The target is a universal stress protein from Verrucomicrobiota.

Target sequence: MKAIPKTSRGSSSDKRSSTRAVITDSSGHRVASAPLTGLAPLRFHIGTILVPMDFSNHSRHALRYAQSFAEQFGARLCLLHVVEPVVPTGEFGYAPVLPEDLDDQRLKSARAKMQTLVSELGTNVTVEPIVHLGRAWKEIVETARATPADLLIISTHGYTGFKYALLGSVAEKIVRHAPCPVLVVRPEERDFI

Starting minibinder sequence: MEDDEDKNIIDVSIIVSNKKLREKAYELFFFIAKFMYEKYGKKVEFNMYDKESKKEYVLKLEE

Co-folded model of the target and the binder:
């Protein structure tokens, strides 16, 4: 075994040449590593990135990651908002009639919000806004299959570390059924800043 | 007066349902890690869970 002698450091900003990407399993064994410089090209194509949008700050946070990745991969960005249908609670004998176009009005409103969001992105990336009526996790998974998405990016609340059991029910169903890798980004934590 | 480097580690999670997606996730991590480090100076750490094998993996940069 030959150890590399400890020597004086060069510029503190030039550590990239010695940095390795490392994957370890839960037993601490390395299962893969590669130097950061000279990484082989990605063997599969990332052509489409799907981002579910509920217009919250955390979904917008996921979108910022997705924009950067789409630029890097040359991928198109699909933004999906799901409108869940209004199902009126029927009363005995006579139910009030909701406007026939209520779901259509909600879809039109959602499409307008999506257009505003897209106009604000200021990106060179191709962006396709999509609005579907249905159950959120199901429409997300089905859209991921239909586009097809090569990467699905979602945001969820997290504190420290990741535990699968702490996913919300919608996110858990997305992960369970997704046809592609699901990247879960967290809001920036205080330990980042 | 120059940059005071904050902690540049970003934790993200990637979850895969089978081995085929896990292998894609390895390649994806390598590319994202390189991109984030080179462009933004940020070290990305992935916590990966493979639902099929019920195994966990940690993907990070080492200097």
């Amino acid at each position: 075994m030959k150890a590399i002698p400890k020597t004086s450091r060069g510029s503190s900003s030039d550590k990239r040449s010695s940095t390795r990407a490392v994957i370890t399993d839960s037993s601490g064994h390395r299962v893969a590593s590669a130097p950061l410089t000279g990484l082989a090209p990605l063997r599969f194509h990332i052509g489409t990135i799907l981002v579910p949008m509920d217009f919250s700050n955390h979904s917008r946070h996921a979108l910022r990651y997705a924009q950067s990745f789409a630029e890097q991969f040359g991928a198109r960005l699909c933004l999906l908002h799901v409108v869940e249908p209004v199902v009126p609670t029927g009363e005995f004998g006579y139910a009030p009639v909701l406007p026939e176009d209520l779901d259509d009005q909600r879809l039109k409103s959602a499409r307008a919000k999506m257009q505003t969001l897209v106009s604000e992105l200021g990106t060179n990336v191709t962006v396709e806004p999509i609005v579907h009526l249905g159950r959120a996790w199901k429409e997300i998974v089905e859209t991921a299959r239909a586009t097809p998405a090569d990467l699905l990016i979602i945001s969820t609340h997290g504190y420290t570390g990741f535990k699968y059991a702490l996913l919300g029910s919608v996110a858990e169903k997305i992960v369970r059924h997704a046809p592609c890798p699901v990247l879960v980004v967290r809001p920036e934590e205080r330990d980042f800043i | 007066m120059e940059d005071d480097e904050d902690k540049n580690i970003i934790d993200v999670s990637i979850i895969v349902s089978n081995k085929k997606l896990r292998e894609k996730a390895y390649e994806l991590f390598f590319f994202i890690a390189k991109f984030m480090y080179e462009k933004y100076g940020k070290k990305v750490e992935f916590n990966m869970y493979d639902k099929e094998s019920k195994k966990e993996y940690v993907l990070k940069l080492e200097e």

Every structure and every effect on binding described here is computed rather than measured.

The first round tries E27D, which is predicted to be equivalent to the starting design. In the binder's helix, Glu27 lies against target Leu42, Arg43 and Phe44. The shorter aspartate loses some packing and a hydrogen bond to the Arg43 backbone, but keeps the Arg43 salt bridge and the Phe44 contact. The edit is set aside, as only improvements are carried forward.

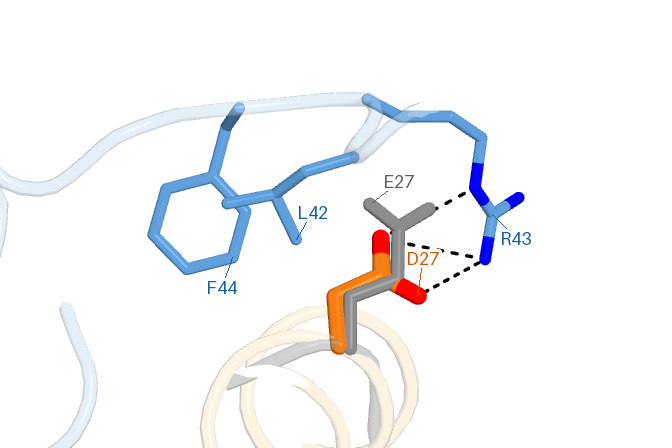
E27D beside target Leu42, Arg43 and Phe44, with the old side chain gray, the new one orange and target residues blue. The close-ups each come from a single predicted structure, whose polar contacts are dashed; the text counts only contacts that most of the models share.

Y26F+F30R+V58T gives a binder expected to be on par with the starting design. On the helix, Phe26 adds contacts with target Ala21, Ser33 and Ala34, while Arg30 leaves target Ile23 and hydrogen-bonds to the backbone of target Pro35. Binder position 58 keeps its backbone pairing. Gains and losses may cancel.

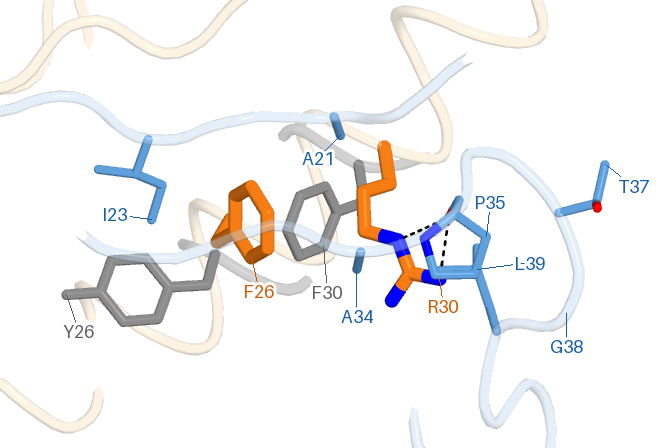
F30R and Y26F with target Ala21, Ile23, Ala34, Pro35 and Leu39.

With S13T, predicted binding comes out about equal. Threonine preserves the first binder strand's backbone pairing with target Val184 and its contact with target Phe162. An added hydrogen bond to target Arg186 brings no evident benefit.

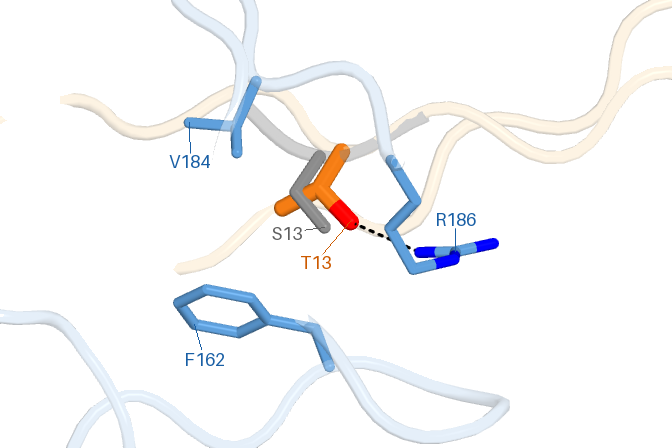
S13T with target Phe162, Val184 and Arg186.

The computed outcome of V58Y is no real change in binding. This position on the binder's third strand pairs with target Thr24 through its backbone, which may explain why valine, threonine and tyrosine all serve, even though the ring also reaches target Ser26.

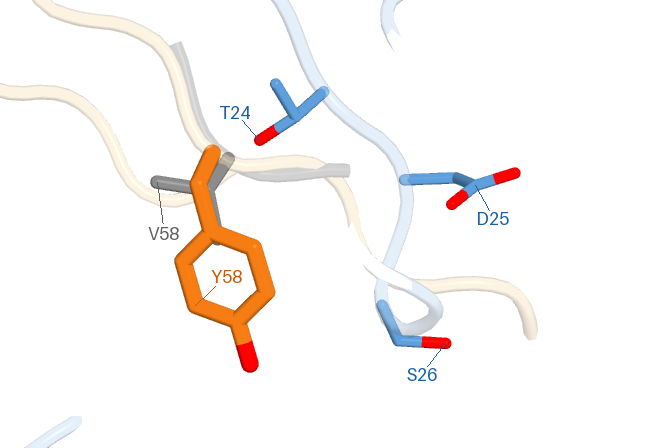
V58Y alongside target Thr24, Asp25 and Ser26.

Against the best design so far, still the starting one, K24R+L28N+E56W is predicted to be worse. Beforehand, binder Lys24 rests on target Phe44, binder Leu28 on target Ile46 and Phe73, and binder Glu56 pairs with target Ser26. The edited binder cannot be placed reliably, so its contacts are unknown. A polar asparagine in a hydrophobic patch is a plausible cause, but the edits are not separated.

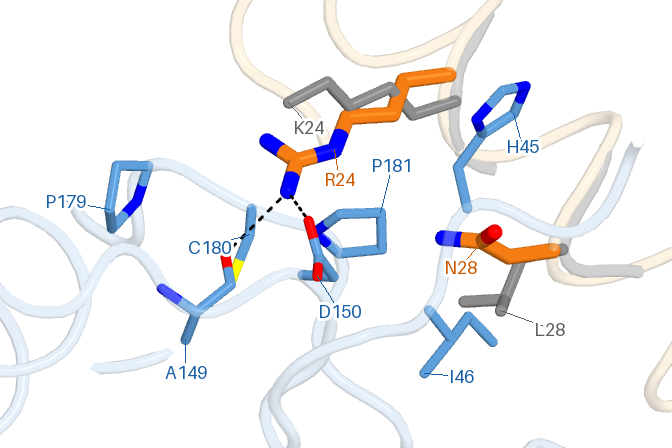
L28N and K24R with target His45, Ile46, Pro179 and Pro181.

S13Q+Y57W is expected to bind on par with the best design so far. Binder Gln13 loses target Phe162 but stays paired with target Val184, and binder Trp57 loses target Ile23 while still covering Asp25 and Val31. Neither lost contact appears essential.

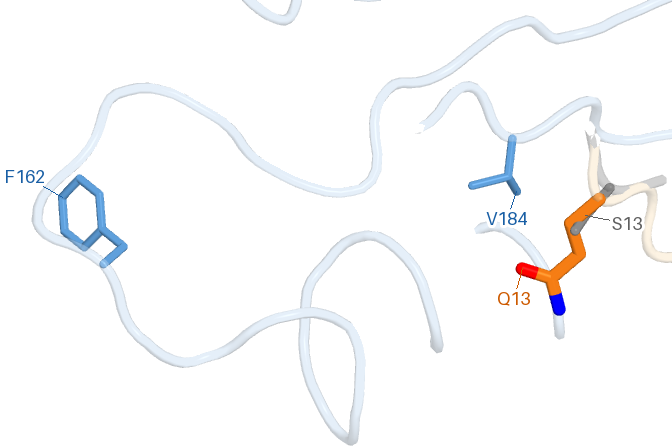
S13Q with target Phe162 and Val184.

With K39A, modelled binding comes out about the same. The helix's Lys39 only grazes target Glu71, and alanine makes no lasting contact, so there is probably little to lose.

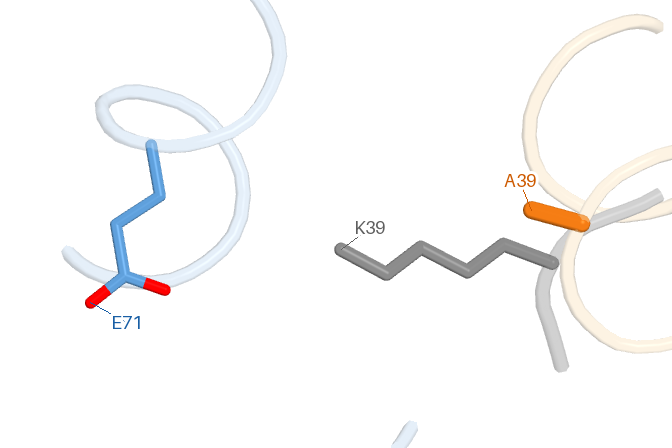
K39A near target Glu71.

The predicted outcome of K51P is essentially unchanged binding. In a binder loop, proline still touches target Tyr164 but gives up the hydrogen bond to it, the contact with Val175 and the salt bridge with Glu172. Removing a positive charge from beside target Arg176 may compensate.

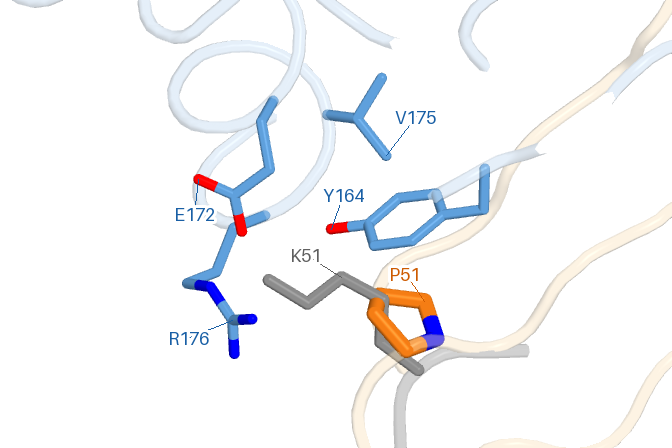
K51P with target Tyr164, Glu172, Val175 and Arg176.

Compared with the best design so far, L61M is computed to be equivalent. On the third strand, methionine keeps leucine's contacts with target Thr19 and Leu36 and loses Ala21, suggesting that either hydrophobic side chain suffices.

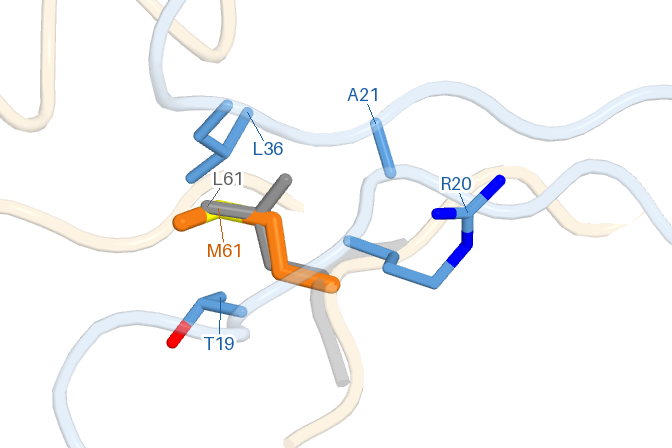
L61M among target Thr19, Arg20, Ala21 and Leu36.

I14V gives a binder predicted to be tighter than the best design so far. One carbon smaller, this first-strand side chain moves from target Pro181 to Leu183, which binder Phe46 ceases to touch. Valine may seat the strand better, although distant contacts also appear, including binder Tyr26 with target Val31. I14V is carried forward.

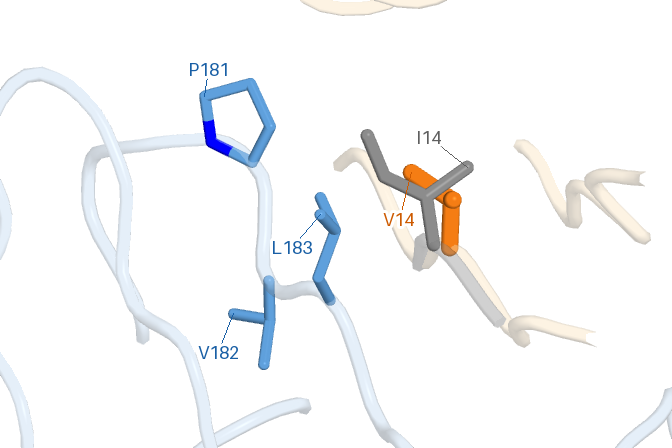
I14V with target Pro181, Val182 and Leu183.

With I10L+Y40R+E62R, computed binding comes out weaker. Binder Leu10 retains target Tyr65 and Phe192, and position 40 is marginal before and after. Binder Arg62 keeps its backbone pairing with target Arg20 but loses glutamate's salt bridge with target Arg30. That charge reversal is the most visible explanation, though it is not tested alone.

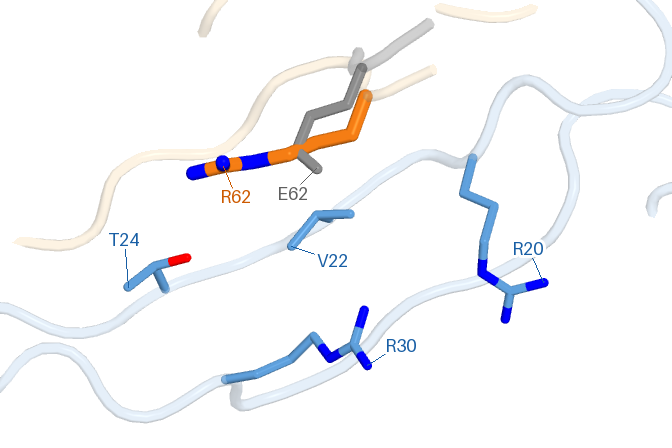
E62R with target Arg20, Val22, Thr24 and Arg30.

The predicted outcome of D11N+I15Y is a large gain in binding. Binder position 11 only brushes the target in either form. At position 15, tyrosine keeps isoleucine's backbone pairing with target Val182 and contact with Val175, and also reaches Leu167 and Val184. Nearby, binder Ser17 gains a hydrogen bond to the backbone of target Ala178. Fuller coverage of this hydrophobic surface plausibly helps, though D11N may contribute. Both edits are kept.

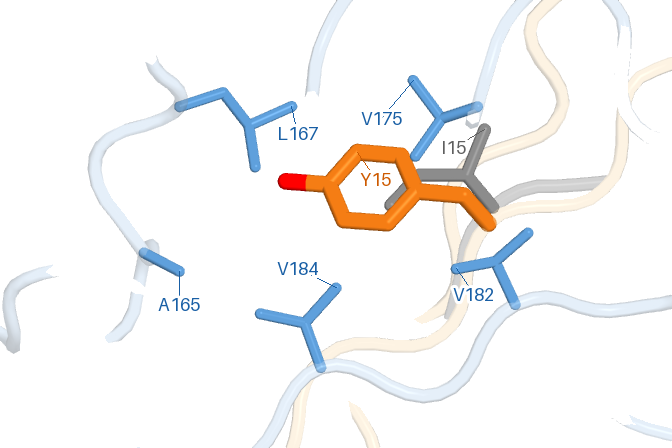
I15Y among target Leu167, Val175, Val182 and Val184.

Relative to this new best design, N8E+F30Y+F35H is predicted to be worse. Binder position 8 makes no lasting contact, and Tyr30 keeps phenylalanine's partners. Binder His35, however, abandons target Ser68, Phe69 and Gln72 for Phe73 alone. Its smaller, more polar ring may cover that target helix less well.

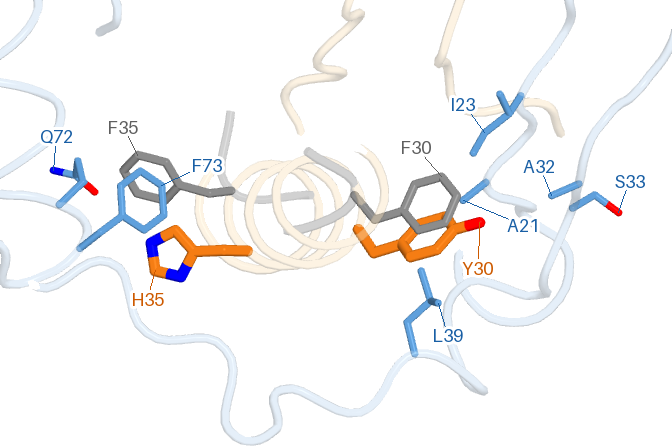
F30Y and F35H with target Ala21, Ile23, Leu39, Gln72 and Phe73.

N11M+E27N yields a binder expected to match the best design so far. Binder Met11 remains at the fringe of target Arg186, and binder Asn27 lets go of target Phe44. New contacts from binder Ser17 and Lys24 may compensate, but together with E27D this suggests that position 27 is tolerant.

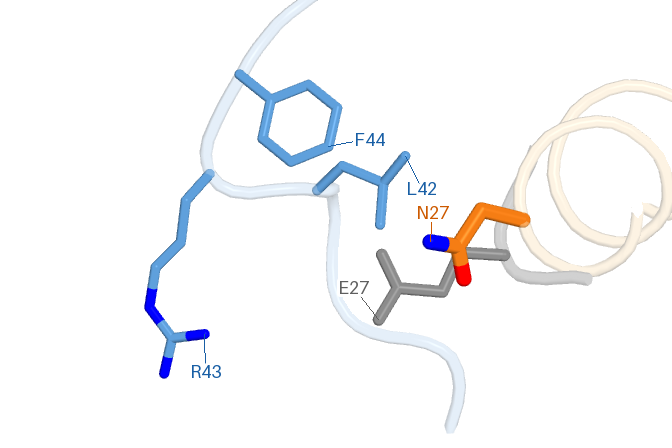
E27N with target Leu42, Arg43 and Phe44.

With Y26F+F31R+K60R, modelled binding comes out stronger. Binder Phe26 still meets target Ile23, and binder Arg60 still pairs with the backbone of target Val22. The visible change is at helix position 31, where arginine keeps target Leu42, leaves Pro41 and reaches Leu39 and Phe73. Its long aliphatic stem may span these residues better than a rigid ring, though the edit is not isolated. All three are carried forward.

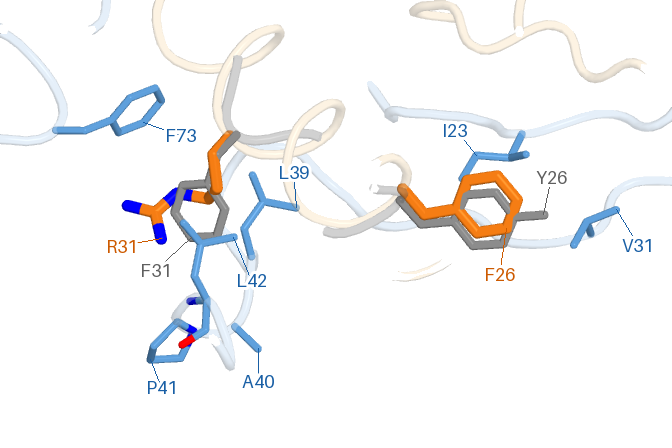
F31R and Y26F with target Ile23, Leu39, Pro41, Leu42 and Phe73.

The computed outcome of K42F+M48L is no real change in binding. Binder loop position 42 exchanges target Phe192 for Arg190, while position 48, on the second strand, loses a backbone hydrogen bond to target Tyr164. The contacts do not show why that loss is tolerated.

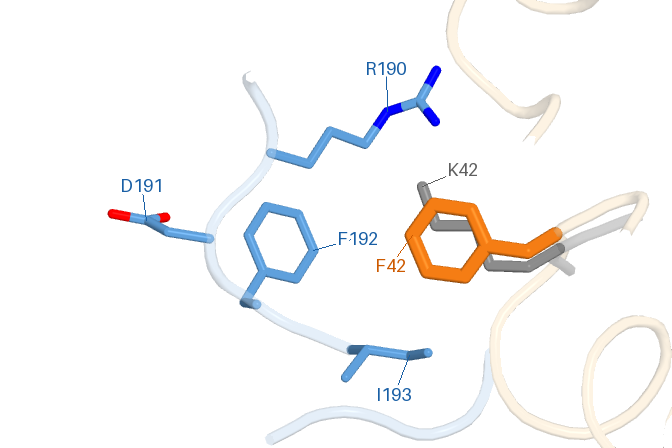
K42F beside target Arg190, Asp191, Phe192 and Ile193.

Against the best design so far, F35V+N47W is predicted to be worse. Binder Val35 retains target Gln72 but loses Ser68 and Phe69. Binder Trp47 trades a hydrogen bond to the backbone of target Lys163 and contact with Tyr164 for packing against Phe162. Either edit could be responsible, although both replacements of binder Phe35 accompany weaker predicted binding.

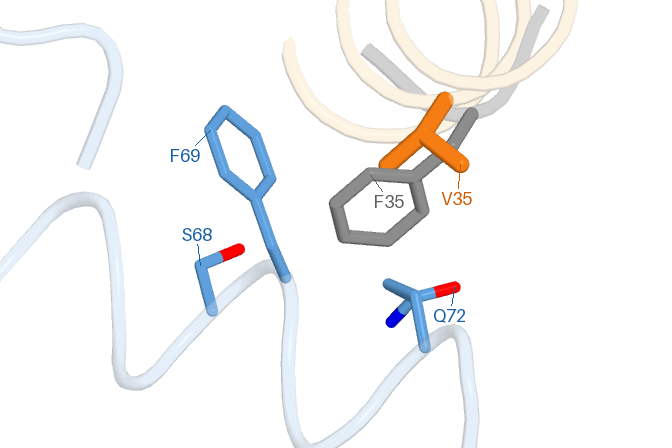
F35V with target Ser68, Phe69 and Gln72.

K7Q+R60K is expected to bind on par with the best design so far. Binder Gln7 loses only a glancing contact with target Arg190, and binder Lys60 pairs with target Val22 just as arginine does. This suggests that K60R contributes little to the earlier gain.

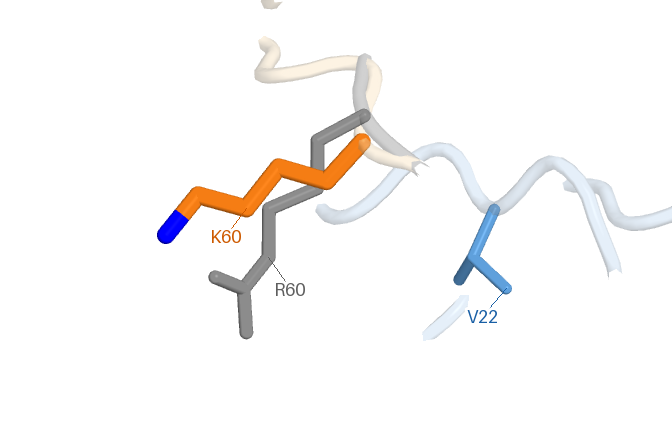
R60K beside target Val22.

The best design overall carries D11N+I14V+I15Y+Y26F+F31R+K60R. It is predicted to bind far better than the starting design, and its interface is modelled with confidence.

Final sequence: MEDDEDKNIINVSVYVSNKKLREKAFELFFRIAKFMYEKYGKKVEFNMYDKESKKEYVLRLEE

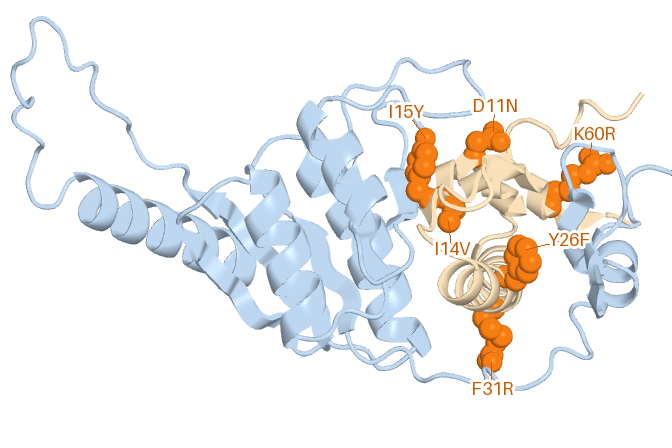
The whole final complex, with the target pale blue, the binder pale orange and side chains that differ from the start as orange spheres.

The predictions favor a binder that pairs strands with two parts of this target and lays a helix across its hydrophobic surface. On the first binder strand, positions 13 and 15 pair with target Val184 and Val182. The preferred side chains are a compact valine at 14, the only improvement shown by a lone edit, and probably a large aromatic at 15 to cover target Leu167, Val175 and Val184. On the third strand, positions 56, 58, 60 and 62 pair with the target backbone from Ser26 to Arg20. Positions 58 and 60 tolerate the substitutions tried, whereas 62 appears best kept acidic, opposite target Arg30.

Along the binder helix, the favored designs have a hydrophobic residue at 28 against target Ile46, arginine at 31 reaching target Leu39, Leu42 and Phe73, and phenylalanine at 35 over target Ser68, Phe69 and Gln72. Although the evidence comes from combined edits, the predictions argue against a polar residue at 28, a smaller or more polar one at 35, and a positive charge at 62. An extra hydrogen bond or contact alone, as with S13T or V58Y, need not improve predicted binding.